A proline, the first of two in a row, marks the exposed loop where this antibody Fv meets its target, an ABM domain-containing protein from Aspergillus. The structures are computed, and every verdict on binding is a prediction from the modelled interface, not a measurement.

Target: MSSDAIYNIVKLVPKPGKYDEVVEAFAALAKHIETHEPKTQIYFAIRPEGTDELIIVEKYTDAANLKEHALTQEFKNFSRRLAPCLAQPPEMKRSKFLTGFDGRSKI

Starting design: VH: EVQLVQSGAEVKKPGASVKVSCKASGYNFISNIEHWVRQAPGQGLEWIGGIMKLLDLRFYRRKFQGRVTMTADTSTSTVYMELSSLRSEDTAVYYCARTKDGYLYFDYWGQGTLVTVSS VL: DVQVTQSPSSLSASVGDRVTITCRSSESLVDGNGINRLSWYLHKPGKAPQLLIYEASNRFSGVPDRFSGSGSGTDFTLTISSLQPEDFATYYCQQGKKLPYTFGQGTKVEIK

Computed backbone of the complex, before any changes:
């Protein structure tokens, strides 16, 4: 149910010259999740205008989904690739749904 | 009430390994970052590394890469630092400390663990 | 690596004195959000370090208002407006802008 859903907002700050590698690493992980982790409902990255940062938006069905995702080899591979590329530890804001919508039926 | 409680003092010989534990309570263990900072006798504070459990990320200071391993046990809210190939200059008090989610400073610290490396 | 250097390395002062400690960074500590990623700690022998000031000028919860932080960019100052007997300690600045996190070498404050 939506009250069990977990939203994460993650900010990544790549080292100079590492932005594209971080994007590539994320894209590979997101592709795997889209194909093999159907309980994960949102998983994309956006770039705040005027920055060299990434904001990742994630939505998991529940805590069990998040735990299963975190245990995958693909996630561990992503983390190993990510760590040397970052100038700072990620900033994470674990959140619950408050109001609004996050999906829309196609017309 | 945030608390970080570390394992007791250790005496080791050169070439051995040590594993220090830090049990966390009073905060969301998964989403926070625990770090290890040491102080050798007569020296200042030195950051060793940190572990972010949520993203399974480990950050190590270059001089410790290859000798340090940081792990976590989420069922007991405990982080571990293992330092291998110990030398006499590794004698220090080892502190665990946390950065709150999204912050870049150490707000709460463990009591410290003295590791003595001697022949 | 970002280096931070404190001055002085030690000082002696009397109760009631105003004490000033400086921290200089090898590069600007202003991050992409305009925040100065510099913090100050108090460390007494046999005890864990204690956070005093974060983000250059914000007092941490429970820290007496005689402690204040100022500065931006590369130059930062910790001020103790009226030194108390319990303020005998070593003080450290720490940069949090870039990994690896680094500390100044420390300033030992001795009470006369």
């Amino acid at each position: 149910m939506s009250s069990d859903a977990i939203y994460n907002i993650v900010k990544l700050v790549p080292k100079p010259g590492k932005y594209d590698e971080v994007v590539e690493a994320f894209a590979a992980l997101a592709k795997h999740i889209e194909t093999h982790e159907p309980k994960t409902q949102i998983y994309f990255a956006i770039r705040p205008e005027g920055t060299d940062e990434l904001i990742i938006v994630e939505k998991y069905t529940d805590a069990a989904n998040l735990k299963e995702h975190a245990l995958t080899q693909e996630f561990k591979n992503f983390s190993r690739r990510l760590a040397p590329c970052l100038a700072q530890p990620p900033e994470m804001k674990r959140s619950k749904f408050l109001t609004g919508f996050d999906g829309r039926s196609k017309i | 009430e945030v608390q970080l409680v570390q394992s007791g003092a250790e005496v080791k010989k050169p070439g051995a390994s040590v594993k220090v534990s830090c049990k966390a309570s009073g905060y969301n263990f998964i989403s926070n970052i625990e770090h290890w900072v040491r102080q050798a006798p007569g020296q200042g504070l030195e950051w060793i590394g940190g572990i972010m459990k949520l993203l399974d990320l480990r950050f190590y200071r270059r001089k410790f890469q290859g000798r340090v391993t940081m792990t976590a046990d989420t069922s007991t809210s405990t982080v571990y630092m293992e330092l291998s190939s110990l030398r006499s200059e590794d004698t220090a008090v080892y502190y665990c400390a946390r950065t709150k989610d999204g912050y870049l400073y150490f707000d709460y610290w463990g009591q410290g663990t003295l590791v003595t490396v001697s022949s | 690596d970002v280096q931070v250097t404190q001055s002085p390395s030690s000082l002696s002062a009397s109760v009631g004195d105003r004490v000033t400690i400086t921290c200089r960074s090898s590069e600007s500590l202003v991050d992409g959000n305009g925040i100065n990623r510099l913090s100050w700690y108090l460390h007494k022998p046999g005890k864990a370090p204690q956070l005093l000031i974060y983000e250059a000028s914000n007092r941490f919860s429970g820290v007496p208002d005689r402690f204040s932080g100022s500065g931006s960019g590369t130059d930062f100052t910790l001020t103790i407006s009226s030194l108390q007997p319990e303020d005998f300690a070593t003080y450290y600045c720490q940069q949090g802008k870039k990994l690896p996190y680094t500390f100044g070498q420390g300033t030992k404050v001795e009470i006369k």

Numbering is sequential along each chain. Binder residues are marked VH or VL, and unmarked residues are the target's. Initially, VH I33, VH F59, VL L99 and VL Y101 surround that proline, P89, while CDR-H2 covers P90 and the adjacent helix.

## Trial 1

Q: Would VH L54V+L57W hurt the binder's grip on the target?

A: Yes, it is predicted to weaken binding. VH L54 rests on M92, and VH L57 fits among S79, L82, A83 and P90. The variant cannot be placed reliably, so its contacts are unknown. Tryptophan may be too bulky here, but neither substitution is tested separately in this trial. The starting design remains the incumbent.

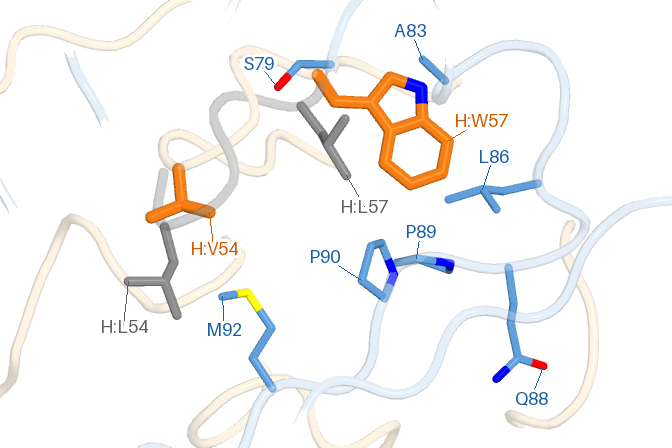
VH L54V+L57W is shown near S79, A83, P90 and M92, with old side chains gray, new ones orange and target residues blue. Each close-up shows one of several predicted models, with close polar atoms joined by dashes; the discussion ignores those that don't recur across predictions.

## Trial 2

Q: Does VH R58M reduce affinity for the target?

A: No, predicted affinity stays about the same. Arginine and methionine both only graze A83, which probably explains why removing the charge matters little. The incumbent stays.

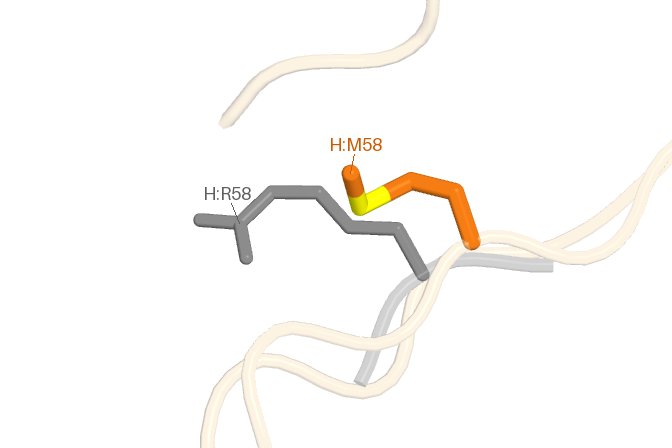
VH R58M is shown with no target residue close enough to draw.

## Trial 3

Q: With VH D101P, does the binder become less sticky?

A: No, it is modelled as about equally sticky. VH D101, in CDR-H3, lies against M92 and hydrogen-bonds to its backbone. Proline loses the bond and most of the contact, but shedding a partly buried charge may compensate. The substitution is not kept.

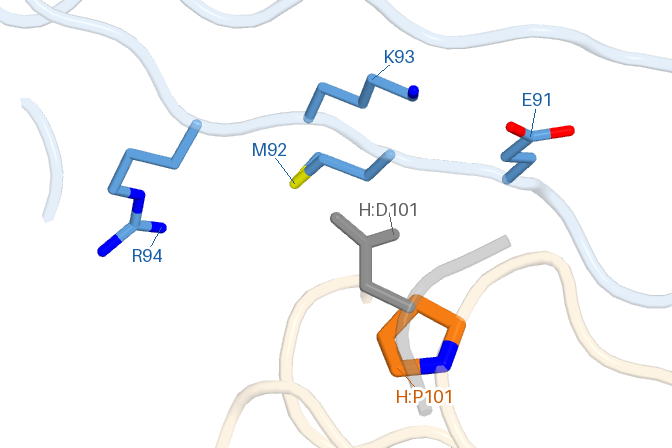
VH D101P is shown beside E91, M92, K93 and R94.

## Trial 4

Q: What happens to binding when the binder carries VL K97D?

A: Predicted binding deteriorates, and the incumbent stays. VL K97 bonds to Q88 through its own backbone, which aspartate could also do. The variant has no dependable pose, so contacts cannot explain the cost of this charge reversal.

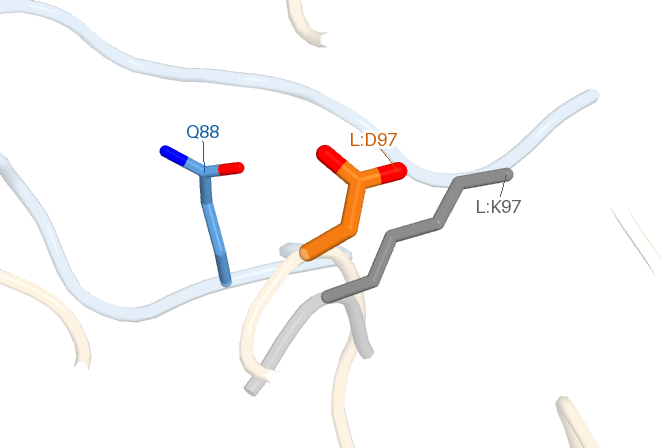
VL K97D is shown next to Q88.

## Trial 5

Q: Would you expect VH L55M + VL G32S to destabilise the complex?

A: No, the complex is predicted to be stabilised. The flexible methionine preserves leucine's contacts with F75, P90 and M92 and its backbone hydrogen bond to S79. In CDR-L1, serine bonds to E53, where glycine had no steady partner, while VL Y101 loosens from P89. Either substitution could supply the gain, and both enter the incumbent.

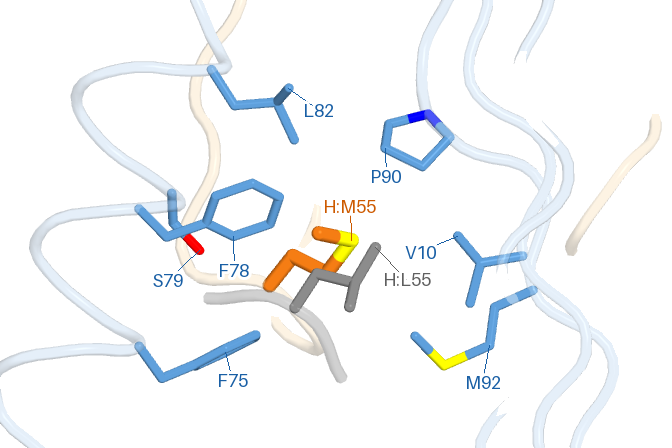
VH L55M is shown among V10, F75, S79, P90 and M92.

## Trial 6

Q: Would VH D101N hurt the binder's grip?

A: No, the predicted grip improves greatly, and the substitution is kept. Asparagine, like aspartate, touches M92 and bonds to its backbone, and VH M55 now reaches V10. A neutral amide probably suits this strand edge because it can both donate and accept hydrogen bonds, and costs less to pull out of water than a carboxylate.

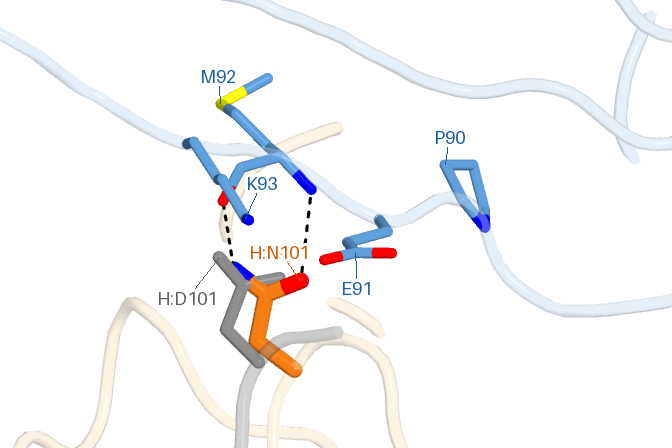
VH D101N is shown alongside P90, E91, M92 and K93.

## Trial 7

Q: Does VH M55F + VL Y101F reduce affinity?

A: No, computed affinity is roughly unchanged. VH F55 keeps methionine's contacts and adds the target's F75, but VH F59 loses A83. VL F101 only skims P89, as the tyrosine does. The shifts in packing may cancel, and neither substitution is carried forward.

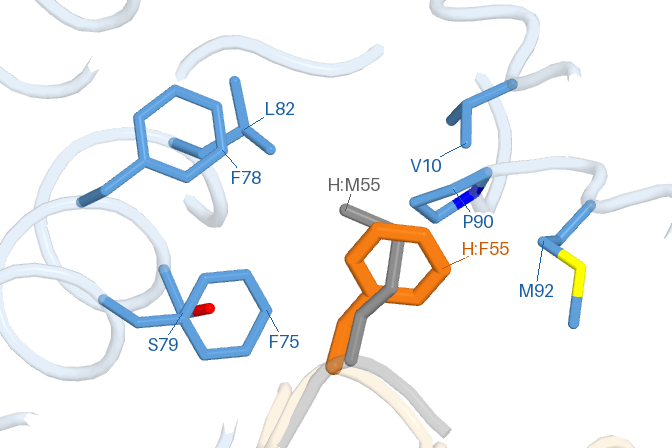
VH M55F is shown among V10, F75, S79, P90 and M92.

## Trial 8

Q: With VH F59T + VL L99Y, does the binder become less sticky?

A: Yes, it is predicted to be less sticky. The VH F59 ring spans A83, L86 and P89, whereas threonine hardly reaches A83. VL Y99 retains leucine's backbone bond with A87 and its packing along A87, Q88 and P89. Elsewhere, VH M55 trades V10 for F75, and VH L104 meets P89. The missing ring is the likelier cause, though it is not isolated. The incumbent stands.

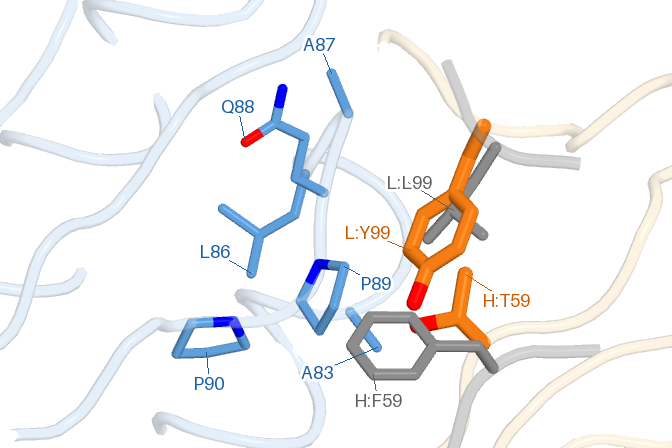
VH F59T + VL L99Y is shown around A83, L86, A87, Q88 and P89.

## Trial 9

Q: What happens to binding with VH L57Y + VL K97D?

A: Predicted binding deteriorates sharply, and the pair is dropped. Tyrosine gives up leucine's contact with S79, reaches L86 and bonds to the A83 backbone. VH F59 loses both A83 and L86, suggesting that the new ring crowds it, although VH M55 gains F75. VL D97 keeps the backbone bond to Q88 but, given trial 4, may share the blame.

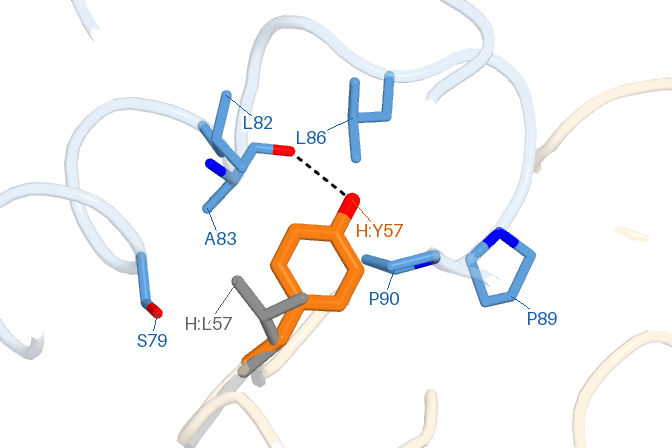
VH L57Y is shown against S79, L82, A83, L86 and P90.

## Trial 10

Q: Would you expect VH L54V alone to destabilise the complex?

A: No, the modelled complex is stabilised, and valine joins the incumbent. Both side chains lean on M92, so the contacts do not explain the gain, though the shorter, beta-branched valine may settle more easily. In hindsight, tryptophan is the likelier problem in trial 1.

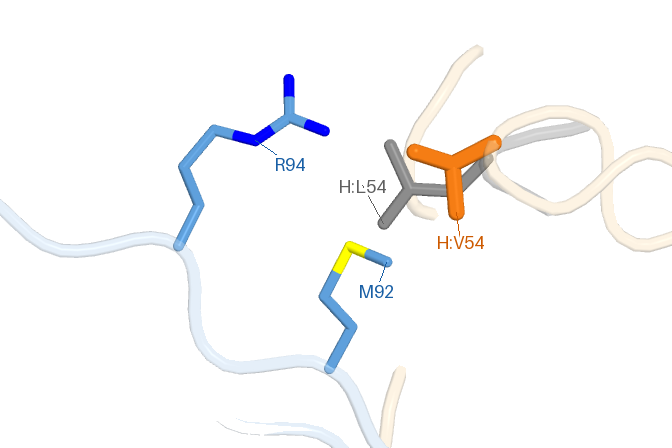
VH L54V is shown near M92 and R94.

## Trial 11

Q: Would VH V54L+M55L hurt the binder's grip?

A: Yes, binding is expected to weaken. VH L54 still touches M92. VH L55 holds P90, M92 and the backbone bond to S79 but lacks methionine's contact with V10. Undoing trial 10 could account for the decline, with the shorter reach perhaps adding to it. The incumbent is retained.

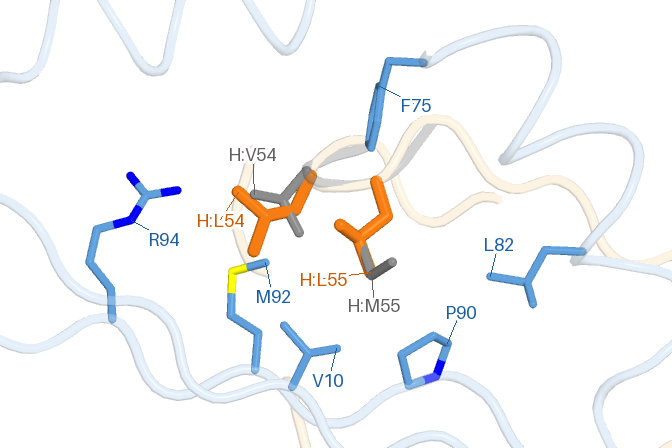
VH V54L+M55L is shown with V10, F75, P90, M92 and R94.

## Trial 12

Q: Does VH I33L + VL Y101F reduce affinity?

A: No, it raises predicted affinity, and both substitutions are kept. Leucine takes over isoleucine's contact with P89, and VL F101 sits against that proline where tyrosine only brushes it. A closer nonpolar fit around the ring is plausible. VL Y101F also appears in the level result of trial 7, so its effect may depend on its partner.

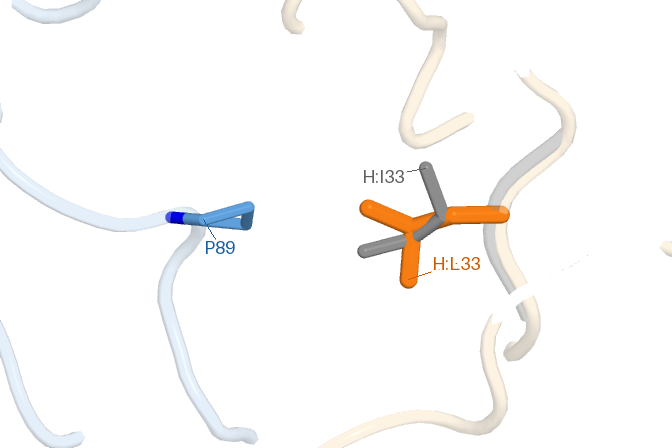
VH I33L is shown beside P89.

## Trial 13

Q: With VH M52K, does the binder become less sticky?

A: Yes, it is modelled as less sticky, so methionine stays. Lysine keeps the contact with P90 and adds a hydrogen bond to its backbone, while VH N101 picks up E91. Partly burying a positive charge probably costs more than these additions repay.

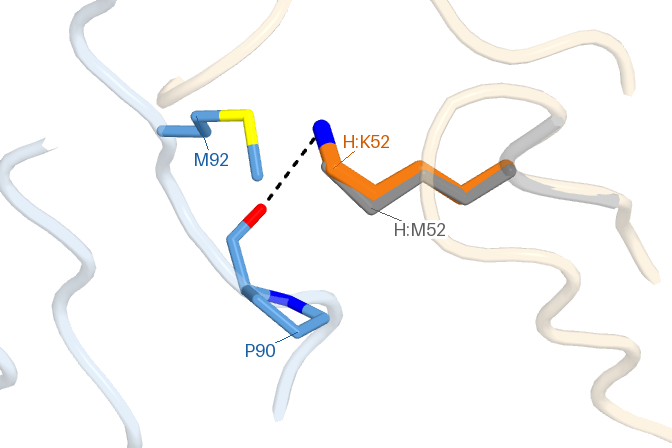
VH M52K is shown next to P90 and M92.

## Trial 14

Q: What happens to binding with VH M52V+N101I?

A: Predicted binding falls steeply. Valine is too short to match methionine on P90 and merely grazes the prolines. Isoleucine lies against E91 and M92, but its side chain cannot hydrogen-bond. VH M55 also loses V10, while VH F59 gains P90. Lost packing and the lost bond may both contribute, and the incumbent holds.

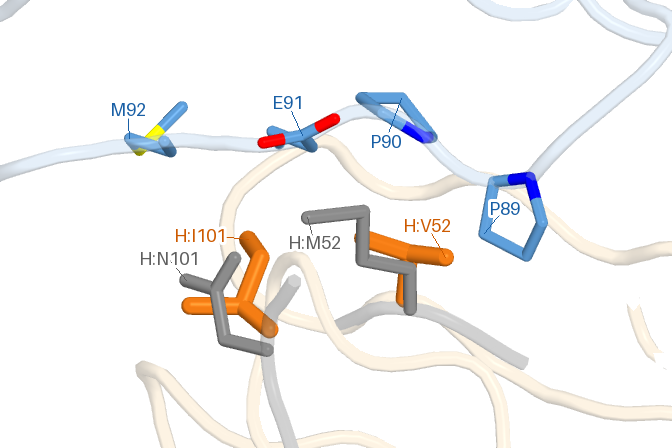
VH M52V+N101I is shown along P89, P90, E91 and M92.

## Trial 15

Q: Would you expect VL K97R+L99F to destabilise the complex?

A: No, predicted stability stays about level. Arginine loses the backbone bond to Q88 and makes only glancing contact with A87 and Q88. Phenylalanine reproduces leucine's backbone bond with A87 and its packing from A87 to P89, suggesting room for a ring. Neither substitution is adopted.

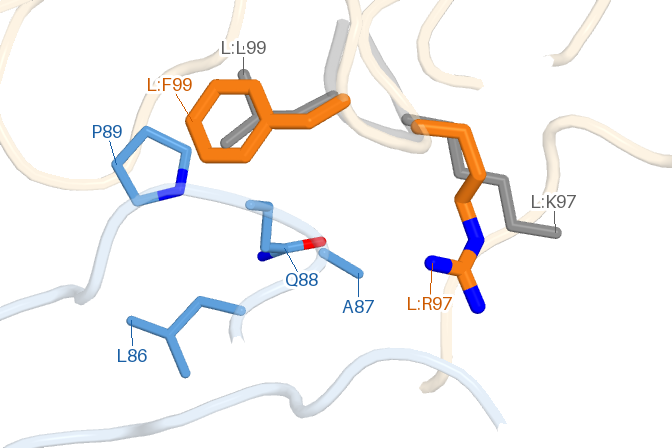
VL K97R+L99F is shown beside L86, A87, Q88 and P89.

## What the target wants

The best design comes from trial 12 and is predicted to bind far better than the start. It carries VH I33L+L54V+L55M+D101N and VL G32S+Y101F.

Final design: VH: EVQLVQSGAEVKKPGASVKVSCKASGYNFISNLEHWVRQAPGQGLEWIGGIMKVMDLRFYRRKFQGRVTMTADTSTSTVYMELSSLRSEDTAVYYCARTKNGYLYFDYWGQGTLVTVSS VL: DVQVTQSPSSLSASVGDRVTITCRSSESLVDSNGINRLSWYLHKPGKAPQLLIYEASNRFSGVPDRFSGSGSGTDFTLTISSLQPEDFATYYCQQGKKLPFTFGQGTKVEIK

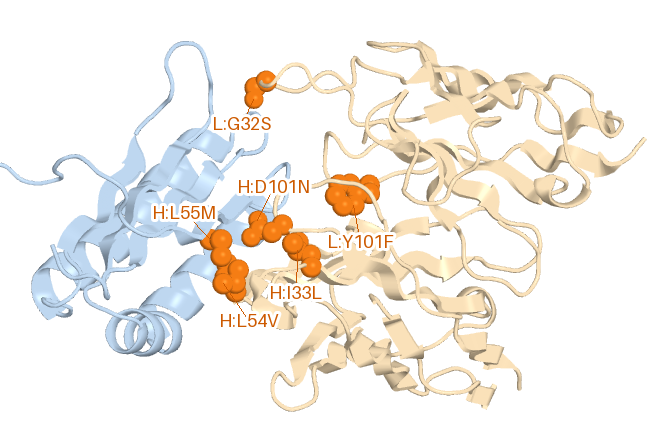
The final complex is shown with the target pale blue, the binder pale orange and side chains that differ from the start as orange spheres.

The predictions favor a nonpolar cradle for the prolines. VH L33, the aromatic VH F59, VL L99 and VL F101 enclose P89, while the aliphatic VH M52, VH M55 and VH L57 cover P90. Beside M92, they prefer compact valine at VH 54 and neutral asparagine at VH 101, which bonds to the strand's backbone and gives the clearest gain from a single substitution. Hydrogen bonds from VL S32 to E53, and from the CDR-L3 backbone to A87 and Q88, complete the interface.

They disfavor lysine at VH 52 and aspartate at VL 97. Paired substitutions argue, less directly, against large rings at VH 57, short side chains at VH 52 or VH 59, and isoleucine at VH 101. An added hydrogen bond appears to be a poor trade here if it buries a charge or displaces a neighbour's packing.